Minibinder design against a FadR family transcriptional regulator

The target was a FadR family transcriptional regulator from Alphaproteobacteria.

Target sequence: MEPTRHNRMNAVGVFSELRGEIEGGQLRPNDRLPAERELARRFSVSRGTIRRALGELESNGLVDVRPGSGTYVAGNGSTVGPTLENVRPLELIDVRFALEPHICRLAVLNAVKTDFDELEDLLTTMEAEANDASAFAGHDTMFHAKLAEITGNQLLMWISAQANSVRGHPEWVRMRHLTLEPKIITNYNRQHRSIVEAIRARDPEPAAKRMKDHLETARLATKPGPKRASN

Starting binder sequence: MSLMERLKEAFEKVIALLDEEDAEYARRSFSEILESSKDASPSILERRLGAAEYLYELIKKNPSRSRSKIELLAVAPST

All structures and binding effects described here are computed predictions that would need to be confirmed by experiment.

Introduced together into the starting design, Glu21Tyr, Ile44His and Pro77Leu impaired predicted binding. Pro77, in the binder's fourth helix, had rested against target Thr179, Leu180, Ile184 and Leu220, with a backbone hydrogen bond to Tyr188. Leucine kept only Thr179. His44, in the third helix, added a hydrogen bond to target Glu181, while Tyr21, in the second, found no stable partner. The binder shifted, and its Glu32 lost contact with target Ala221 and Thr222. Losing the compact, rigid proline may have been the main cost, though it was not tested alone. The starting design remained the template, the best design so far and the basis for further mutations.

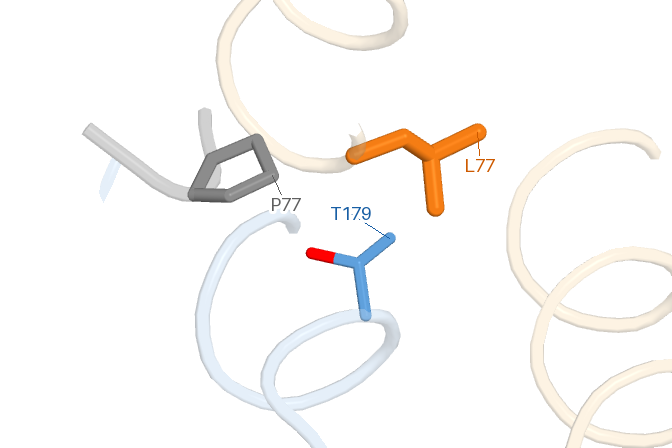
Pro77Leu near target Thr179, with the old binder laid onto the new pose and the old side chain in gray, the new one in orange and target residues in blue. Only one of the repeated predictions is pictured each time, with dashes for its possible hydrogen bonds; the text follows the consensus of the predictions, so the two can differ.

The predicted outcome of Glu71Gln was a large loss of binding. Glu71, in the fourth helix, had formed a salt bridge with target Arg88, lain against Pro89 and Leu90, and accepted a hydrogen bond from the Leu90 backbone. The variant could not be placed reliably on the target. Glutamine is nearly the same size as glutamate but uncharged, which suggests that the negative charge helped anchor the binder.

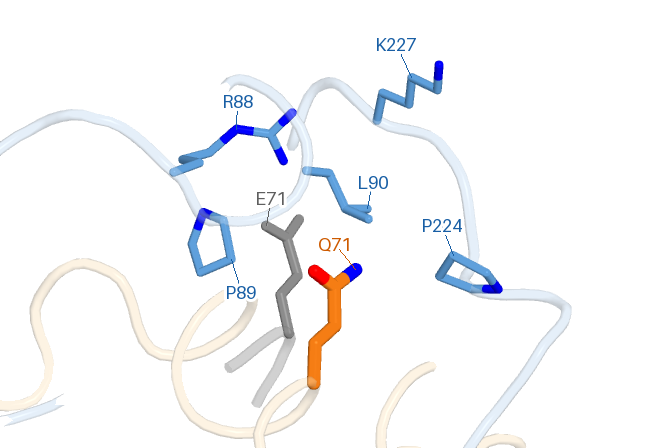
Glu71Gln laid onto the earlier design's pose, with target Arg88, Pro89, Leu90, Pro224 and Lys227.

Judged against the template, Leu73Phe improved predicted binding. Both side chains at this fourth-helix position touched target Met175, and the only other change was that binder Val75 lost its contact with target Arg219. An aromatic ring can offer methionine a broader surface than leucine does, but the contacts themselves did not explain the gain. Phe73 was carried forward.

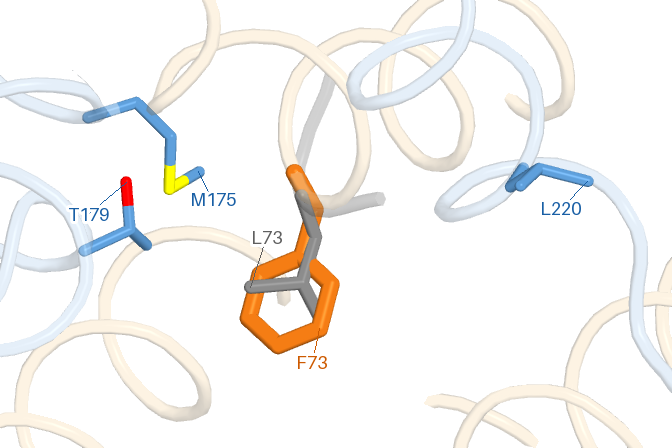
Leu73Phe with target Met175, Thr179 and Leu220.

Predicted affinity rose above the template's with Gly50Ala and Ser78Met. Near the end of the fourth helix, Ser78 had only grazed its target neighbors in this template, whereas methionine settled against Ile93 and Ala218. A long, flexible, nonpolar side chain plausibly filled space that serine left empty. Ala50, like the glycine before it, hardly reached target Leu178, but alanine favors helices and may have steadied the third one. Their shares of the gain could not be separated, and both entered the template.

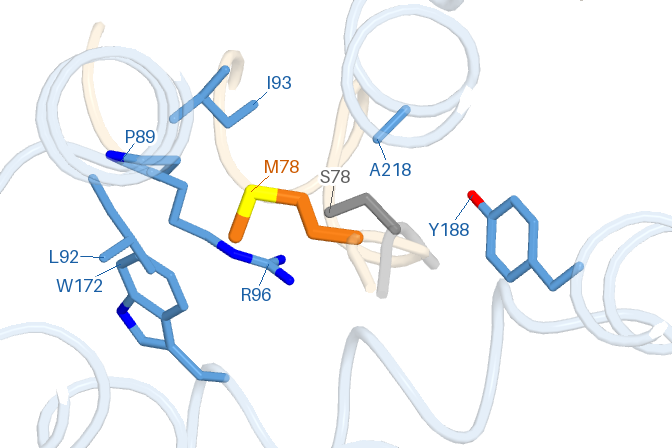
Ser78Met with target Pro89, Leu92, Ile93, Arg96, Trp172, Tyr188 and Ala218.

The variant carrying Tyr54Phe, Arg67Trp and Met78Lys was predicted to bind far worse and had no dependable placement on the target. Tyr54, in the third helix, had covered target Arg174, Met175 and Leu178, while Arg67, in the fourth, had made no lasting contact. Lysine at 78 would bring a positive charge to the nonpolar site by target Ile93 and Ala218, close to Arg96. That made it a reasonable suspect, although the other two mutations may have contributed.

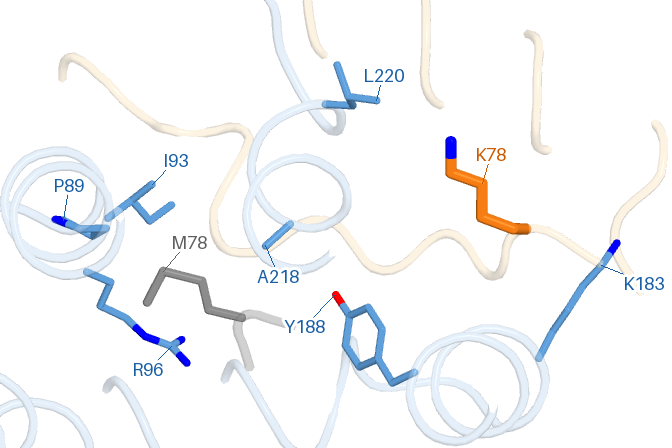
Met78Lys laid onto the earlier design's pose, with target Pro89, Ile93, Arg96, Lys183, Tyr188, Ala218 and Leu220.

Arg28Met was about neutral for predicted binding. In the second helix, arginine had lain against target Gly225, and methionine merely brushed Lys223. Hydrogen bonds also rearranged at the binder's tail, where the backbone bond to target Arg96 passed from Thr79 to Met78. The arginine's charge apparently contributed little, and the template was left as it was.

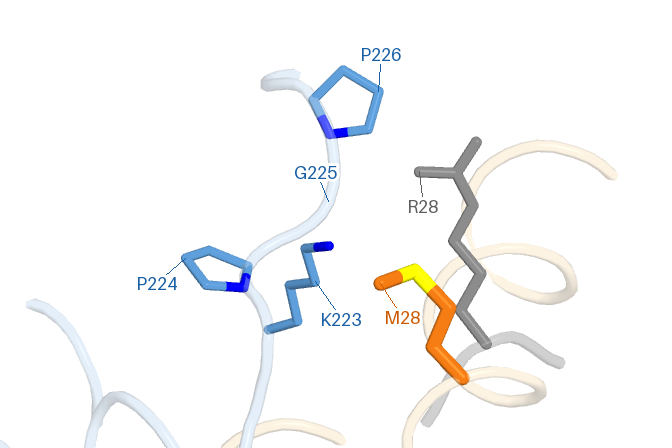
Arg28Met with target Lys223, Pro224, Gly225 and Pro226.

Swapped into the template, Leu58Phe severely weakened predicted binding. This third-helix residue touched target Glu171 both before and after. A few contacts appeared elsewhere, including binder Leu55 with target Met175, but binder Glu71 no longer packed against target Arg88. The larger ring may have nudged the binder away from that anchor, although these small changes did not account for so large a loss.

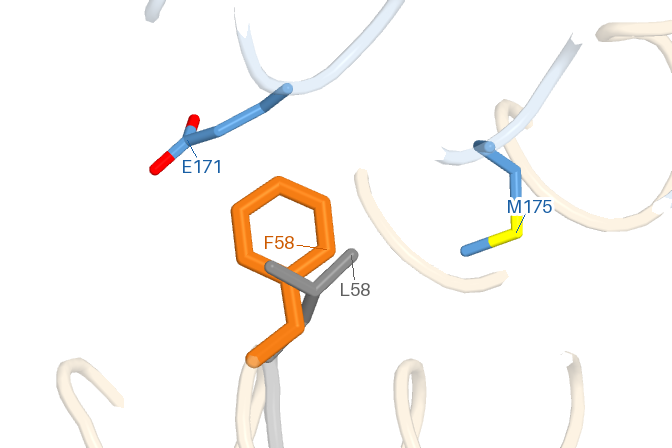
Leu58Phe with target Glu171 and Met175.

Glu21Trp with Leu55Val resulted in a loss of predicted binding. Position 21 had no stable target partner with either side chain. In the third helix, Val55 sat more closely on target Met175 than leucine had, but binder Tyr54 lost target Leu178, binder Pro77 lost target Ile184, and binder Arg67 came near the like-charged target Arg88. Valine is also a poorer helix former than leucine. Either mutation could have been responsible, and an aromatic at 21 had again found nothing to hold.

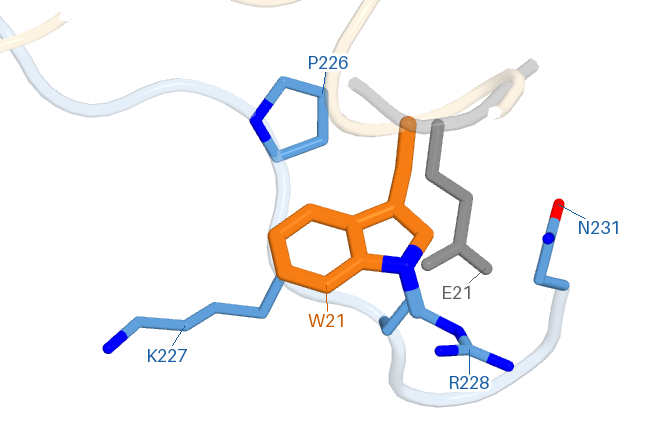
Glu21Trp with target Pro226, Lys227, Arg228 and Asn231.

The predicted effect of Leu72Phe and Met78Ile was a steep reduction in binding. Leu72, in the fourth helix, had nestled among target Pro89, Glu171, Trp172 and Met175, and phenylalanine kept all but Glu171. Ile78 retained target Ile93 but exchanged Ala218 for Pro89 and Trp172. The salt bridge from binder Lys69 to target Glu171 disappeared, as did the packing of binder Glu71 on target Arg88. Both replacements were hydrophobic, so the trouble was probably shape, whether the bulkier ring, the branched isoleucine or both.

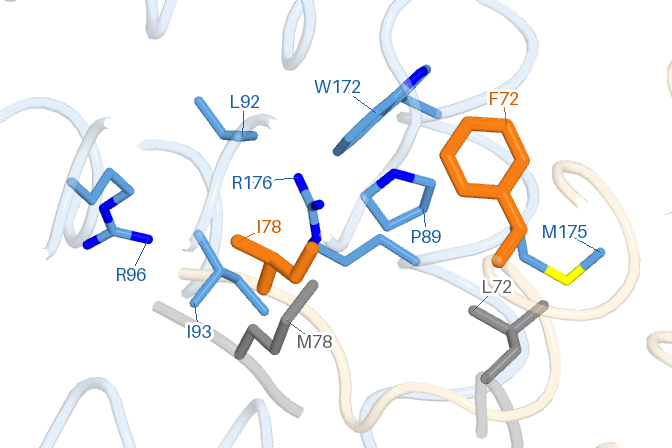
Met78Ile and Leu72Phe with target Pro89, Leu92, Ile93, Arg96, Trp172, Met175 and Arg176.

Predicted affinity fell far below the template's with Tyr54Gln and Val75Ile. Gln54 still reached target Met175 and Leu178 but lost Arg174. In the fourth helix, Ile75 added target Pro89, Leu90 and Thr222 to valine's contact with Ile93, while the backbone of binder Thr79 lost its hydrogen bond to target Arg96. The extra contacts did not ensure a better design. Removing the ring at 54 or crowding at 75 could each explain the result.

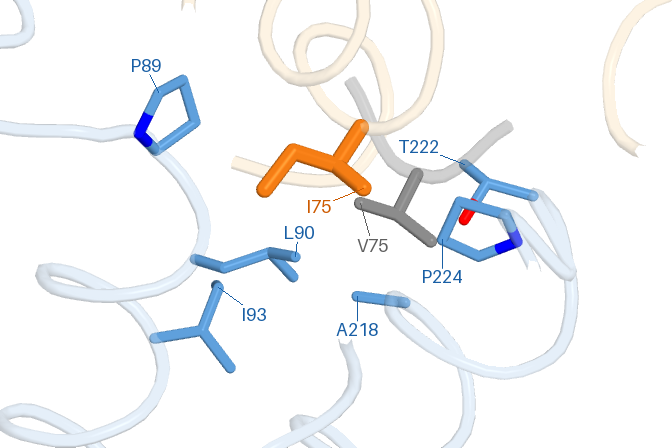
Val75Ile with target Pro89, Leu90, Ile93, Ala218, Thr222 and Pro224.

The Tyr54Arg variant was also predicted to bind much worse, and no reliable complex emerged. This single mutation showed that position 54 mattered in its own right. Tyrosine had laid a flat ring across target Arg174, Met175 and Leu178. Arginine would replace it with a flexible chain and set a positive charge beside Arg174, so both lost packing and repulsion were plausible.

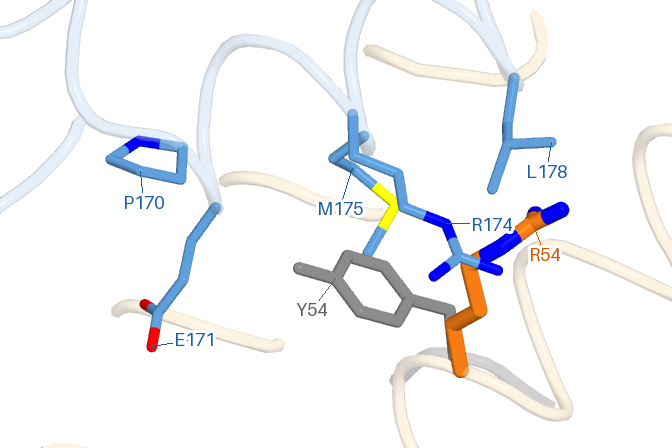
Tyr54Arg laid onto the earlier design's pose, with target Pro170, Glu171, Arg174, Met175 and Leu178.

Arg28Phe together with Thr79Leu was favorable for predicted binding. Phe28 lay against target Thr222 and Lys223 in place of Gly225, perhaps giving the second helix a firmer hold. The binder's terminal residue changed sites. Thr79 had touched target Asp140 and Tyr188 and made hydrogen bonds to Arg96 and His214. Leu79 instead sat among Pro89, Leu92, Ile93 and Trp172, with its backbone bonded to Arg167 and Arg176. That arrangement could bury a nonpolar side chain while satisfying the polar chain end. Neither mutation was isolated, and both were carried forward.

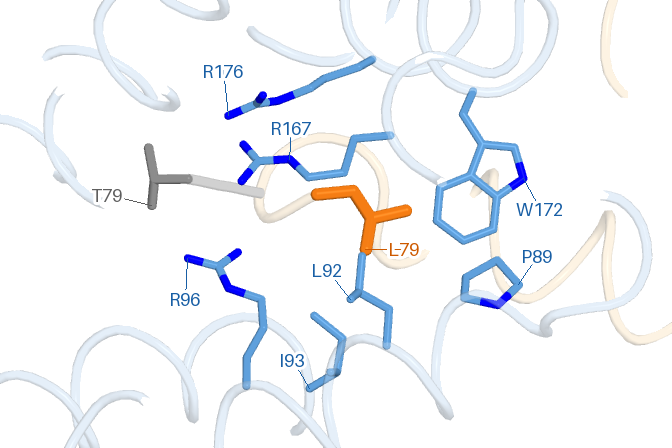
Thr79Leu, with the old binder laid onto the new pose, beside target Pro89, Leu92, Ile93, Arg96, Arg167, Trp172 and Arg176.

Adding Tyr25Phe and Tyr54Phe left predicted binding essentially unchanged. Phe25, in the second helix, rested on target Thr222, which tyrosine had only skimmed. Phe54 preserved the contacts with target Arg174, Met175 and Leu178 and added Glu171, while binder Pro77 lost a backbone hydrogen bond to target Arg176. Unless opposing effects cancelled, position 54 needed its ring more than its hydroxyl, which also pointed away from Tyr54Phe as the cause of the earlier triple variant's loss. The template did not change.

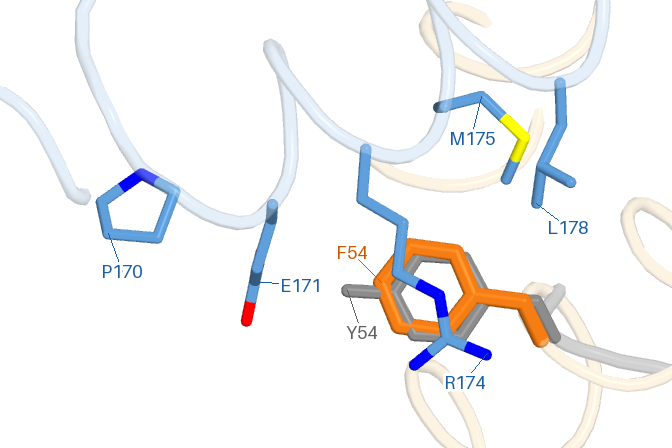
Tyr54Phe with target Pro170, Glu171, Arg174, Met175 and Leu178.

The outcome of Tyr25Phe, Ser29Ile and Leu79Ala was an improvement in predicted binding. Phe25 again met target Thr222, and Ile29, in the same helix, made only the faint contact with target Ala221 that serine had. Ala79 gave up target Pro89, Leu92 and Ile93 but kept Trp172 and the backbone bonds to Arg167 and Arg176, while binder Val75 gained target Pro89. The terminal backbone bonds therefore seemed to matter more than leucine's bulk, though the contacts did not reveal which mutation brought the gain. All three joined the template.

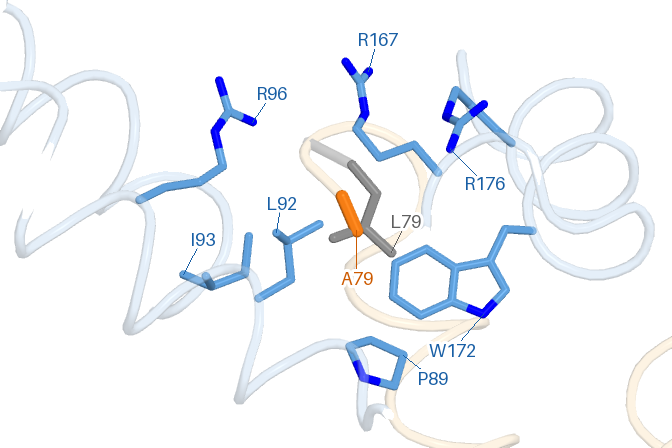
Leu79Ala with target Pro89, Leu92, Ile93, Arg96, Arg167, Trp172 and Arg176.

Against this template, Val75Pro sharply reduced predicted binding. Valine had fitted against target Pro89 and Ala218, whereas proline only grazed Ile184, Ala218 and Ala221. The loss spread, as binder Phe28 left target Thr222, Arg65 lost its hydrogen bond to the target's Glu85 backbone, and Ala76 left target Met175. Proline lacks a backbone amide hydrogen and restricts the chain, so here it probably distorted the fourth helix.

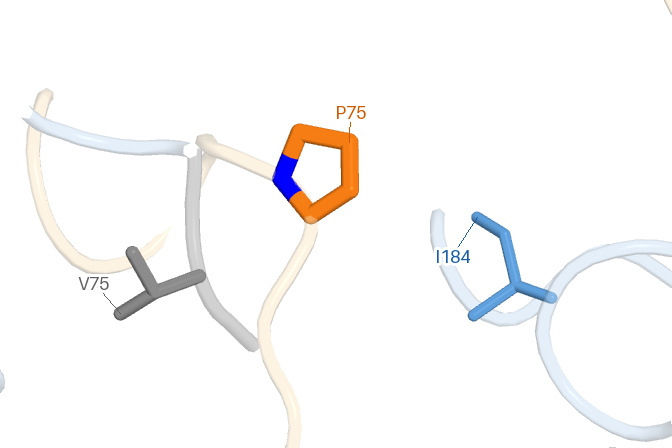
Val75Pro, with the old binder laid onto the new pose, near target Ile184.

Predicted affinity declined greatly with Glu71Gln and Ala76Ile. Gln71 kept target Pro89 and Leu90, including the backbone hydrogen bond, but lost Arg88 and the salt bridge. Ala76, in the fourth helix, had touched target Met175 and Arg176, with a backbone bond to the latter. Isoleucine lay instead against Leu180, Ile184 and Tyr188, and binder Pro77 lost target Thr179. Glu71Gln had been very damaging alone, so the missing charge may have been explanation enough, leaving the effect of Ile76 uncertain.

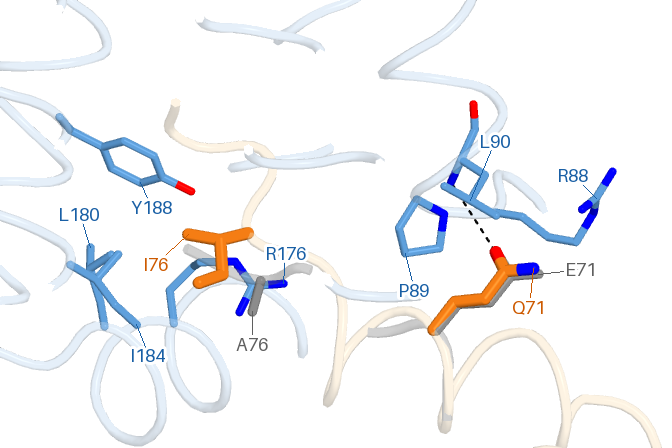
Ala76Ile and Glu71Gln with target Arg88, Pro89, Leu90, Arg176, Leu180, Ile184 and Tyr188.

The best design overall carried Tyr25Phe, Arg28Phe, Ser29Ile, Gly50Ala, Leu73Phe, Ser78Met and Thr79Ala relative to the start. It was predicted to bind far better than the starting design, with a confidently modelled interface.

Final binder sequence: MSLMERLKEAFEKVIALLDEEDAEFARFIFSEILESSKDASPSILERRLAAAEYLYELIKKNPSRSRSKIELFAVAPMA

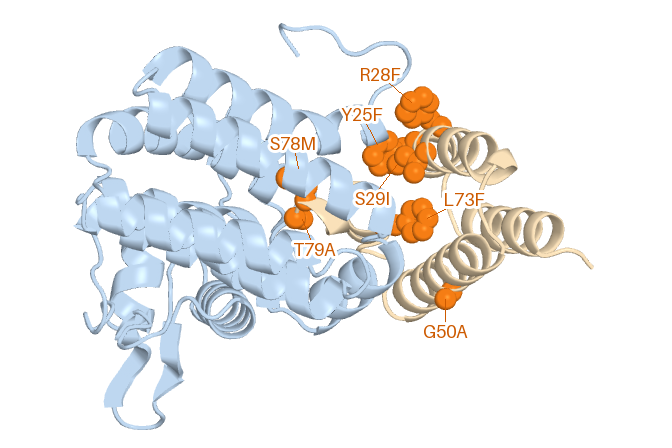
The whole final complex, with the target in pale blue, the binder in pale orange and side chains that differ from the start as orange spheres.

The predictions favored an interface carried by the binder's third and fourth helices and its tail. The clearest preferences were a negative charge at binder position 71 facing target Arg88, an aromatic ring at 54 over target Arg174, Met175 and Leu178, phenylalanine at 73 against target Met175, and leucine over phenylalanine at 58. Variants with several mutations also supported keeping Leu72, Val75 and Pro77, placing methionine at 78 by target Ile93 and Ala218, and using phenylalanines at 25 and 28 beside target Thr222. Alanine sufficed at 79, where the backbone met target Arg167 and Arg176. Binder Arg48 and Lys69 supplied further salt bridges to target Glu181 and Glu171, though neither was varied.

The predictions argued against neutralizing binder Glu71 or putting arginine at 54, phenylalanine at 58 or proline at 75. With less certainty, they also disfavored lysine or isoleucine at 78, glutamine at 54, extra bulk at 72 or 75, and aromatics at 21. Added contacts did not reliably improve predicted binding, particularly when existing ones were displaced.